# Mutating a minibinder against a bacterial serine acetyltransferase

The target was a bacterial serine acetyltransferase, possibly a single domain of it.

Target sequence: MMLLDIERWSKQYYYSSNIYFQLVYLLKFCPSFRNIFYFRCSNIPNIIQNIFCRPDPNFYIADYIPNTFNCIEGGGIFVVHSFGTRIRAKYIGYGCIFRQLTTIGVKSTDRPLEVPTILNNVDFGANVCCFGNITIGNNVVIGAGSVVTKDVPDNAIVAGNPARIIGYRNI

Starting binder: SDPPERQAANSFRIVRELGIDESTSFEEIYDRTRAYAESQGGISGEDFFDLLENVIIAWMAPVVLERQ

The two are predicted to dock like this:
């Protein structure tokens, strides 16, 4: 999982044949990559995370069930811009792309475990809300500003509030 | 500033020279990095925290990758 994250982010920022150099570069220059790194790596001392190698304070990824499981089981998660993005999901597949001001989480505080399942290669636009116990299929594109509260089938392109299917990627 | 490869290589060199490994506590990393900076003729506080960040990152990266 982490190796695919490094590969995906290095494609955008910095490539080296040395995986250690790639990871060092991302941790040095990409604060939002630190959020993903610390989320996957539960044993990094808090003093490092809070003071000396801080992640992006405006980007947050939460456990599905606090302190139990890492919901990001797919590698190659990429965040184009992280400001104001908060993510809580049951599952996130590989190759997903997120942008700023995006909220993924519960629909109702009465049902705190009813959060989305996100499959592979989902491309989230900026300012997307994705709520409830729904499944976002593979290769879905979600247009900027969309509000998604229902299942989205594979390969769909959705947009709007409420989100509607406006097309399909080449099938 | 140096190319990214040289910066990374330099950080790993310092970690090795200071004997920092997966068992080294953060306090020891901090103290050894401070002693290293003093041995180089001293540096500004801002430059010290940049150096410390580089050492921490070079310490964290191998630990995580070797668990994969």
């Amino acid at each position: 999982m982490m190796l695919l994250d490094i590969e995906r982010w290095s494609k955008q920022y910095y490539y080296s044949s040395n995986i250690y150099f790639q990871l060092v570069y991302l941790l040095k220059f990409c604060p939002s990559f630190r959020n993903i790194f610390y989320f996957r790596c539960s044993n990094i001392p808090n003093i490092i995370q809070n003071i000396f190698c801080r992640p992006d304070p405006n980007f947050y990824i939460a456990d599905y069930i606090p302190n139990t499981f890492n919901c990001i089981e797919g590698g190659g998660i990429f965040v184009v811009h992280s400001f104001g993005t908060r993510i809580r999901a049951k599952y996130i597949g590989y190759g997903c792309i997120f942008r700023q001001l995006t909220t993924i989480g519960v629909k109702s505080t009465d049902r705190p475990l009813e959060v989305p399942t996100i499959l592979n290669n989902v491309d989230f636009g900026a300012n997307v809300c994705c709520f409830g116990n729904i499944t976002i299929g593979n290769n879905v594109v979600i247009g900027a500003g969309s509000v998604v509260t229902k299942d989205v089938p594979d390969n769909a392109i959705v947009a709007g509030n409420p989100a509607r299917i406006i097309g399909y990627r080449n099938i | 500033s140096d190319p990214p490869e040289r910066q990374a290589a330099n950080s790993f060199r310092i970690v090795r020279e200071l004997g920092i490994d997966e068992s080294t506590s953060f306090e020891e990393i901090y103290d050894r990095t401070r002693a290293y900076a003093e041995s180089q003729g001293g540096i500004s506080g801002e430059d010290f925290f940049d150096l410390l960040e580089n050492v921490i990152i070079a310490w964290m990266a191998p630990v995580v990758l070797e668990r994969q």

Every structure and binding effect described here was predicted by computation, and none was measured.

## Design 1: A8L, F26L

In the starting binder, the first incumbent, Ala8 on helix 1 touched the target's Phe21 and Val24, and Phe26 on helix 2 touched its Ile47, Ile48 and Phe52. Predicted affinity with A8L and F26L showed no real departure from the incumbent, which stayed.

Leu8 extended to target Tyr14 and Tyr25, while Leu26 lost Ile47. The gain and loss may have cancelled.

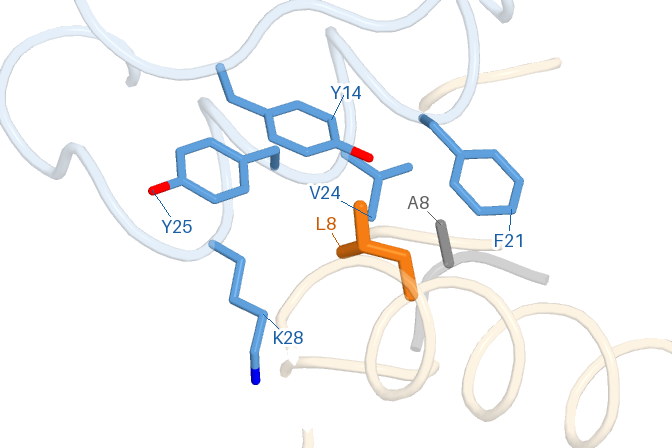
A8L beside target Tyr14, Phe21, Val24, Tyr25 and Lys28, with the old side chain gray, the new one orange and target residues blue. The close-ups each come from a single predicted structure, whose polar contacts are dashed; the text goes by what most predictions agree on, which may be fewer bonds.

## Design 2: P4A, I57R

Binder Pro4 lay against target Tyr14 and Tyr25, and Ile57 on helix 3 against Val24, Leu27, Lys28 and Cys53. The P4A/I57R form was predicted to grip less tightly and was dropped.

Ala4 kept both tyrosines. Arg57 lost Val24 and Cys53 and brought positive charge near the target's Lys28 and Arg34, making it the likelier cause.

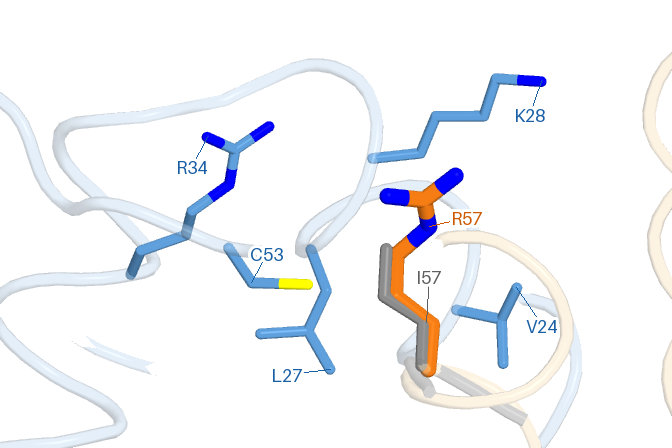
I57R with target Val24, Leu27, Lys28, Arg34 and Cys53.

## Design 3: F12L, Y30L, W59S

Binder Phe12 covered target Tyr20, Phe21 and Val24, Tyr30 met Phe52, and Trp59 met Ile48. Modelled affinity after F12L, Y30L and W59S was reduced, so the incumbent stood.

Leu12 retained only Phe21, and neither Leu30 nor Ser59 held a lasting contact. Removing three aromatic side chains at once probably cost nonpolar packing, though their shares could not be separated.

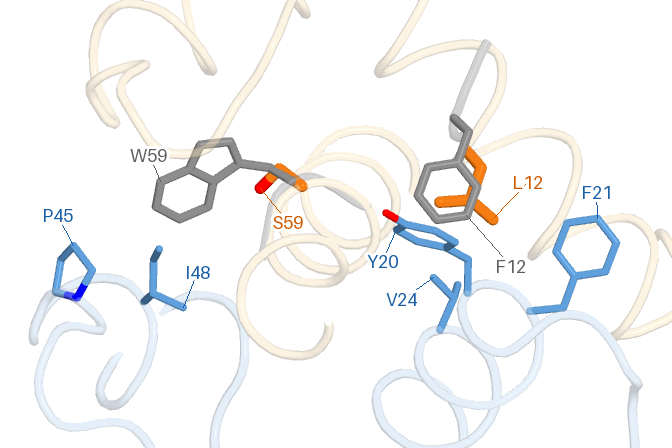
F12L and W59S with target Tyr20, Phe21, Val24, Pro45 and Ile48.

## Design 4: E5L, I56V, L65F

Binder Glu5 rested on target Phe21, Ile56 on Ile48, Phe52 and Cys53, and Leu65 on Ile19, Tyr20 and Leu23. Under E5L, I56V and L65F, the computed interaction was disfavoured, and none was kept.

Leu5 added packing and a backbone hydrogen bond to target Tyr15, and Phe65 added Leu3. The shorter Val56, however, reached only Ile48, a loss that may have outweighed those gains.

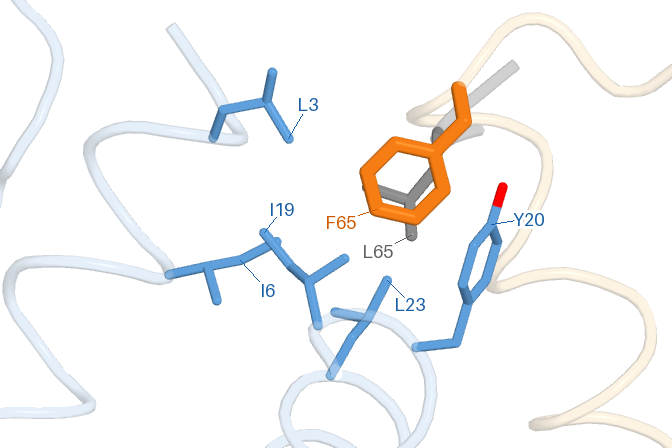
L65F with target Leu3, Ile6, Ile19, Tyr20 and Leu23.

## Design 5: F12K, L65K

Binder Phe12 and Leu65 both met target Tyr20, the first alongside Phe21 and Val24, the second alongside Ile19 and Leu23. F12K with L65K was predicted to be affinity-reducing and was set aside.

Lys12 kept only Tyr20. Lys65 left its hydrophobic patch and merely brushed the target's Arg40 to Asn43. Burying a charge is costly, which could explain that displacement.

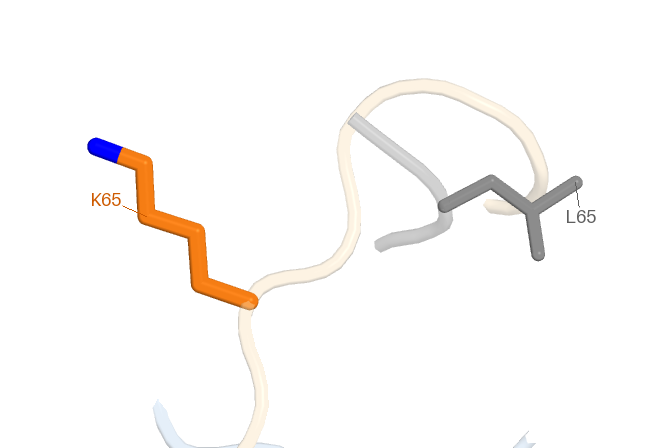
L65K with the old binder laid onto the new pose, where no target residue was close enough to draw.

## Design 6: N54Y, M60I

Binder Asn54 hydrogen-bonded to target Lys28, and Met60 reached Phe37, Tyr38 and Ile44. The prediction for N54Y with M60I was about level with the incumbent, which remained.

Tyr54 traded the hydrogen bond for packing against target Val24 and Lys28, while the shorter, branched Ile60 touched only Phe37. Either both changes were mild or they offset each other.

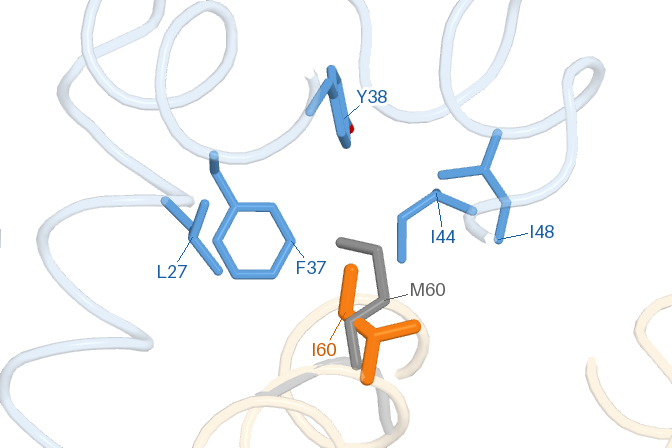
M60I with target Leu27, Phe37, Tyr38, Ile44 and Ile48.

## Design 7: I56Y, A61M

On helix 3, Ile56 sat against target Ile48, Phe52 and Cys53, and Ala61 against Leu23. The I56Y/A61M form was expected to grip far less tightly and was discarded.

Met61 spread over target Tyr20, Leu23, Val24 and Leu27, but Tyr56 lost Cys53. Binder Phe26 also came off Ile48 and Phe52, and Ile57 off Cys53. The added bulk may have wedged a close-fitting interface apart.

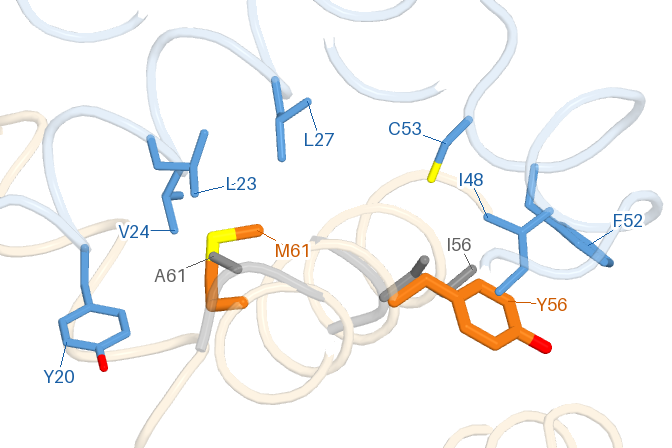
A61M and I56Y with target Tyr20, Leu23, Val24, Leu27, Ile48, Phe52 and Cys53.

## Design 8: D50E, I57R

Binder Asp50 formed a salt bridge with target Lys28, which Ile57 also touched along with Val24, Leu27 and Cys53. Predicted affinity after D50E and I57R was reduced, leaving the incumbent in place.

Glu50 only grazed Lys28, and binder Glu53 lost its bridge to that lysine too. Arg57 again gave up Val24 and sat near Lys28 and Arg34. Both declines with I57R suggested a preference for an uncharged side chain, though it was never tested alone.

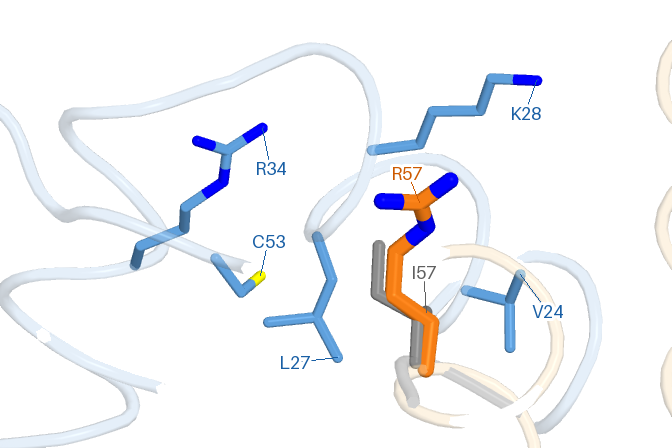
I57R with target Val24, Leu27, Lys28, Arg34 and Cys53.

## Design 9: P4F, F12L, E53R

Binder Pro4 touched target Tyr14 and Tyr25, and Phe12 touched Tyr20, Phe21 and Val24. Glu53 formed salt bridges with Lys28 and Arg34 and lay against Cys53. Under P4F, F12L and E53R, the modelled interaction was favoured, and this design became the incumbent.

Phe4 kept both tyrosines and added target Phe21, Val24 and Phe29, a largely aromatic patch suited to a ring. Leu12 held only Tyr20. Arg53 gave up the salt bridges and sat near the like-charged Arg34, but lay against target Phe52 and hydrogen-bonded to its backbone. New hydrogen bonds joined binder Asp2 to Tyr14, Gln7 to Lys28, and the Ala8 backbone to Tyr20. Phe4 was a plausible source of the gain, but was not isolated.

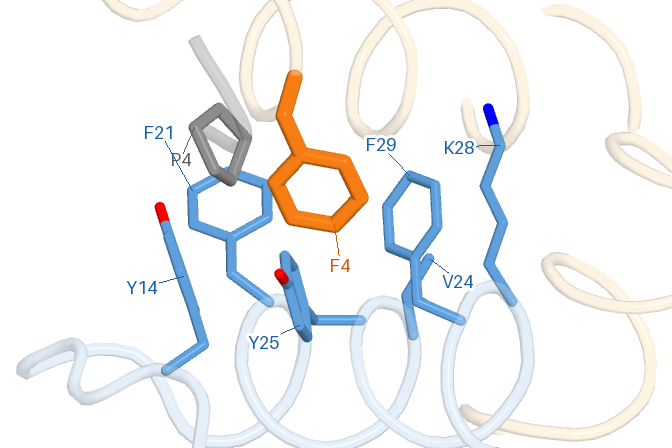
P4F with target Tyr14, Phe21, Val24, Tyr25, Lys28 and Phe29.

## Design 10: R53K, L65S

Binder Arg53 engaged the side chain and backbone of target Phe52, while Leu65 covered Ile19, Tyr20 and Leu23. R53K with L65S was computed to be affinity-reducing and was not adopted.

Lys53 lost both interactions with Phe52 yet stayed near target Arg34, apparently keeping the cost of the charge without arginine's compensation. The small, polar Ser65 made no stable contact.

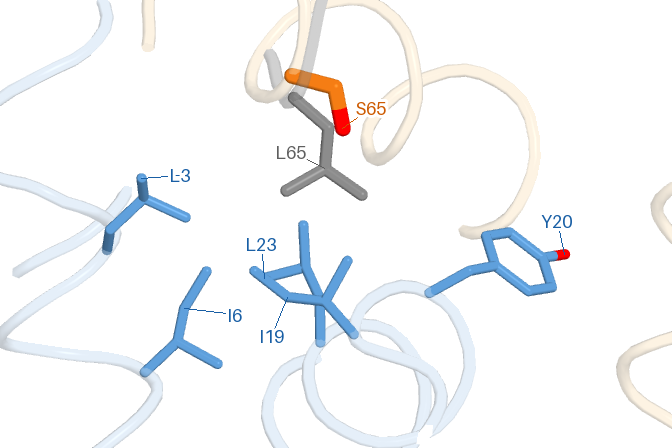
L65S with target Leu3, Ile6, Ile19, Tyr20 and Leu23.

## Design 11: L12V, F26V

Binder Leu12 touched target Tyr20, and Phe26 touched Ile47, Ile48 and Phe52. The prediction for L12V with F26V was a decline from the incumbent, which stayed.

Val12 kept Tyr20. Val26 gained target Pro45 but lost Phe52, which leucine had still reached in design 1, so valine may have been too short. Both valines were also poorer helix formers than the residues they replaced.

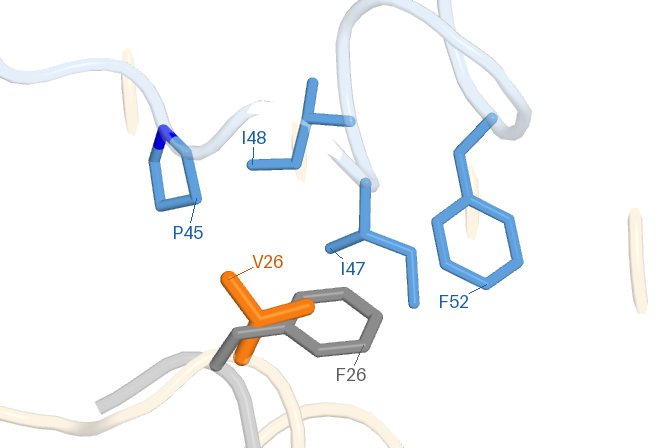
F26V with target Pro45, Ile47, Ile48 and Phe52.

## Design 12: F4L, E5R, V64I

Binder Phe4 filled the target's aromatic patch, Glu5 hydrogen-bonded to Tyr14 and touched it and Phe21, and Val64 met Met2, Phe37 and Cys41. The F4L/E5R/V64I form was predicted to grip much less tightly and was dropped.

Leu4 retained only target Tyr14 and Tyr25. Arg5 added a hydrogen bond to Ser16, but Ile64 lost Met2, and binder Gln68 lost its hydrogen bonds to the Met1 and Met2 backbone. Both ends of the interface appeared to loosen.

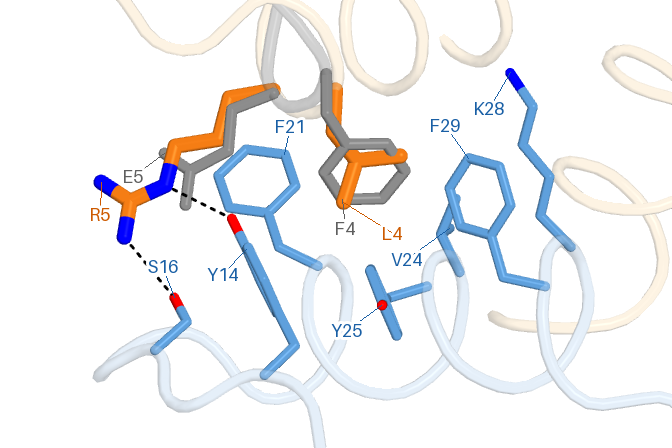
F4L and E5R with target Tyr14, Ser16, Phe21, Val24, Tyr25, Lys28 and Phe29.

## Design 13: A8L, F49L

Binder Ala8 touched target Phe21 and hydrogen-bonded through its backbone to Tyr20, while Phe49 rested on Phe52. Expected affinity after A8L and F49L was greatly reduced, and neither was kept.

Leu49 still met target Phe52. Leu8 gained Val24 but lost the hydrogen bond, and binder Phe4 lost Phe21 and Gln7 its bond to Lys28. A8L had been tolerated in design 1, beside Pro4, so it may now have competed with Phe4 for space. A cost from F49L remained possible.

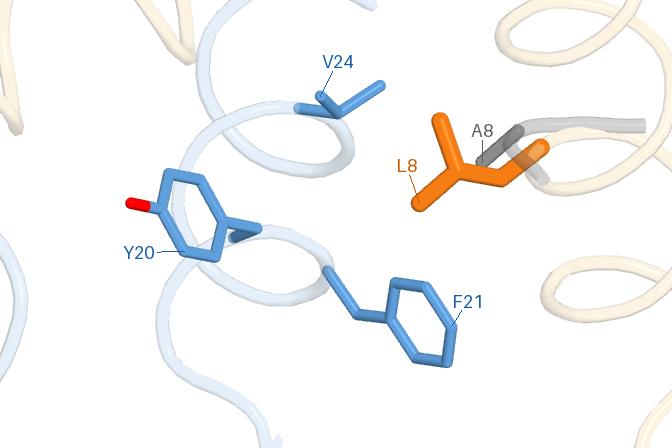
A8L with target Tyr20, Phe21 and Val24.

## Design 14: L51F, L52F

On helix 3, Leu51 had no persistent contact with the target, and Leu52 touched the target's Phe52. Under L51F and L52F, the predicted interaction was favoured, making this the new incumbent.

Binder Phe51 still made no lasting contact, and binder Phe52 kept the same partner, so the contacts did not explain the gain. Ring-to-ring packing or a firmer binder core were possibilities.

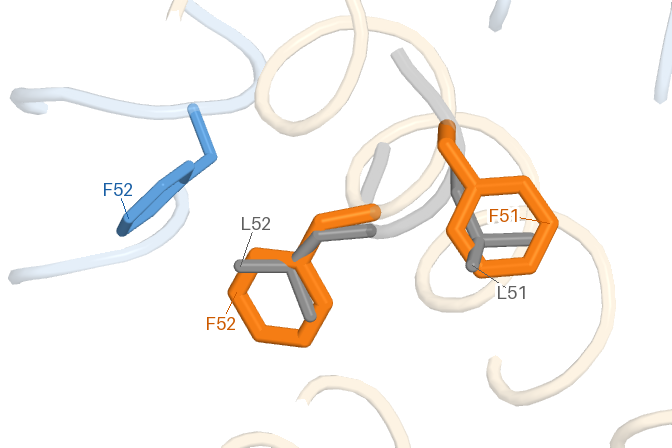
L52F and L51F with the target's Phe52.

## Design 15: F26T, W59F, A61K

Binder Phe26 lay on target Ile47, Ile48 and Phe52, Trp59 skimmed Ile48, and Ala61 faced Tyr20 and Leu23. F26T, W59F and A61K together were predicted to be strongly affinity-reducing and were discarded.

The complex could not be modelled reliably, so no new contacts could be read. A small polar residue at 26 and a long charged one at 61 would plausibly both suit their nonpolar sites poorly.

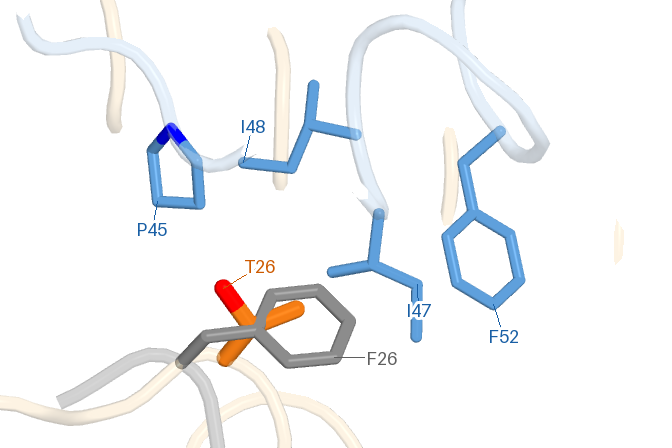
F26T with target Pro45, Ile47, Ile48 and Phe52.

## Design 16: F4L, N54L, V64R

Binder Phe4 occupied the target's aromatic patch, Asn54 grazed Lys28, and Val64 met Met2, Phe37 and Cys41. Computed affinity with F4L, N54L and V64R showed a steep decline from the incumbent, which stood.

Leu4 again lost target Phe21, Val24 and Phe29, and Leu54 remained peripheral. Arg64 gained Ile44 and a hydrogen bond to the Ser42 backbone but lost Met2. The repeat pointed towards the ring at position 4, although both F4L designs also changed Val64.

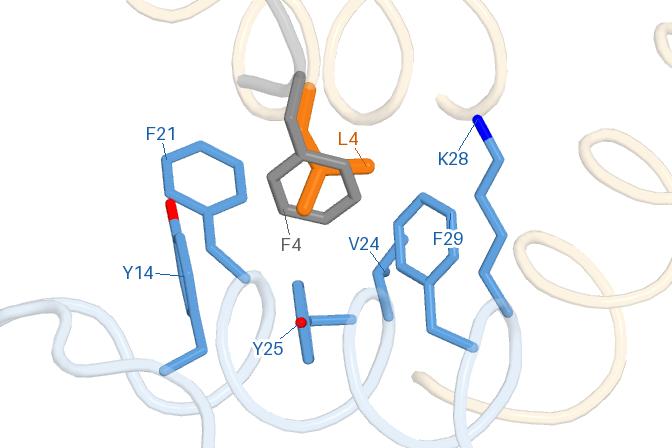
F4L with target Tyr14, Phe21, Val24, Tyr25, Lys28 and Phe29.

## Design 17: A9F, L12M, N54H

Binder Ala9 touched target Phe21, Leu12 touched Tyr20, and Asn54 lay just within reach of Lys28. The A9F/L12M/N54H form was modelled as gripping far less tightly and was set aside.

Phe9 only brushed Phe21, Met12 kept Tyr20, and His54 gained packing and a hydrogen bond with Lys28. The ring may have fitted poorly at position 9, but these modest changes did not account for so large a drop.

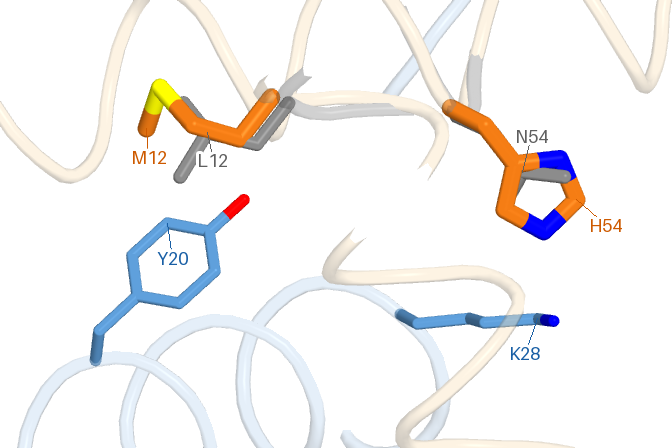
N54H and L12M with target Tyr20 and Lys28.

## Design 18: F52M, I56Q

Binder Phe52 and Ile56 both met the target's Phe52, and Ile56 also met Ile48. Predicted affinity after F52M and I56Q was reduced, so the incumbent remained.

Both new side chains kept the same partners. The loss may have come from contact quality, with a flexible chain replacing a ring and a polar amide facing a hydrophobic surface.

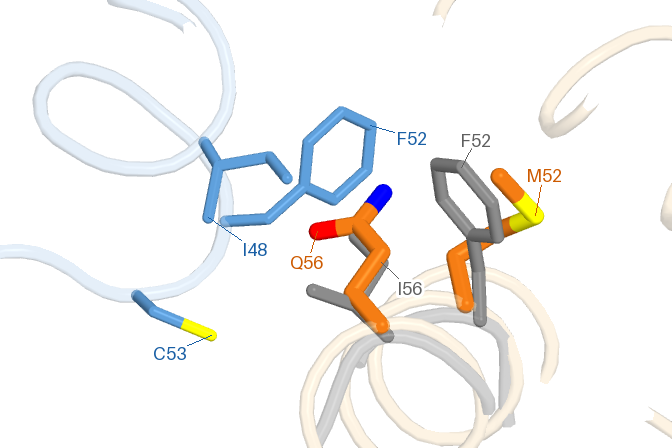
I56Q and F52M with target Ile48, Phe52 and Cys53.

## Design 19: A58K, R67K

On helix 3, Ala58 lightly touched target Tyr20, and Arg67 lightly touched Asn43. Under A58K and R67K, the computed interaction was strongly disfavoured, and neither was adopted.

Both lysines stayed marginal, with Lys58 also brushing target Val24. Yet binder Phe4 lost Phe21, Glu5 its packing on Tyr14, and Gln7 its bond to Lys28. Lys58 may have nudged helix 1, though the local contacts left the size of the drop unexplained.

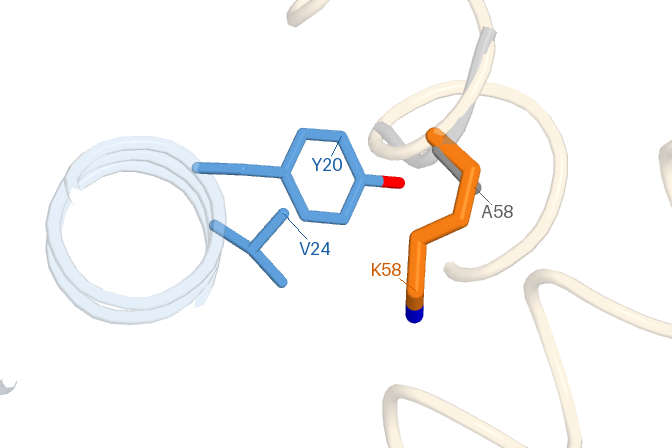
A58K with target Tyr20 and Val24.

## What the target favoured

Design 14 was the best overall, carrying P4F, F12L, L51F, L52F and E53R. Its interface was modelled with confidence, and its predicted binding was far better than that of the start.

Final binder: SDPFERQAANSLRIVRELGIDESTSFEEIYDRTRAYAESQGGISGEDFFDFFRNVIIAWMAPVVLERQ

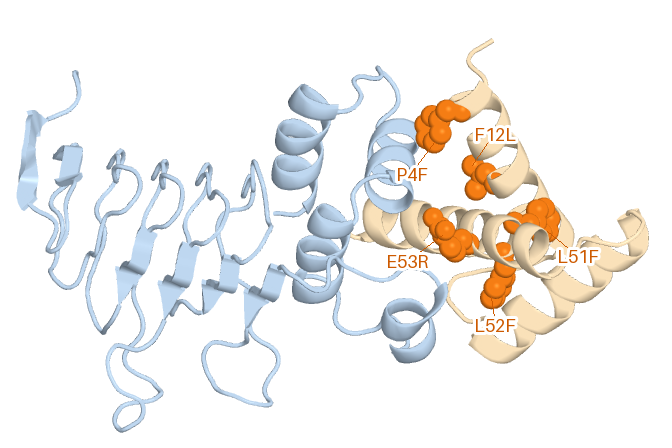
The whole final complex, with the target pale blue, the binder pale orange and side chains that differ from the start as orange spheres.

Mutations always came in groups, so preferences at single positions were inferences. On helix 1, the predictions favoured an aromatic ring at position 4 against target Tyr14, Phe21, Val24, Tyr25 and Phe29, with small residues at 8 and 9 beside it and leucine sufficient at 12. Around target Ile48 and Phe52, they favoured large hydrophobic side chains at binder positions 26, 49 and 52 and isoleucine at 56, with phenylalanine at 51 away from the interface. Arginine suited 53, where it could reach the target's backbone.

The rest of helix 3 fared best with nonpolar residues: Ile57 against target Val24 and Leu27, Met60 and Val64 against Phe37, and a small Ala61 with Leu65 against Tyr20 and Leu23. The predictions argued against positive charge at 57, 58, 61, 64 and 65, polar residues at 26, 56 and 65, and extra bulk at 56 and 61. Hydrophobic side chains of the right size appeared to matter more than the starting salt bridges to target Lys28 and Arg34.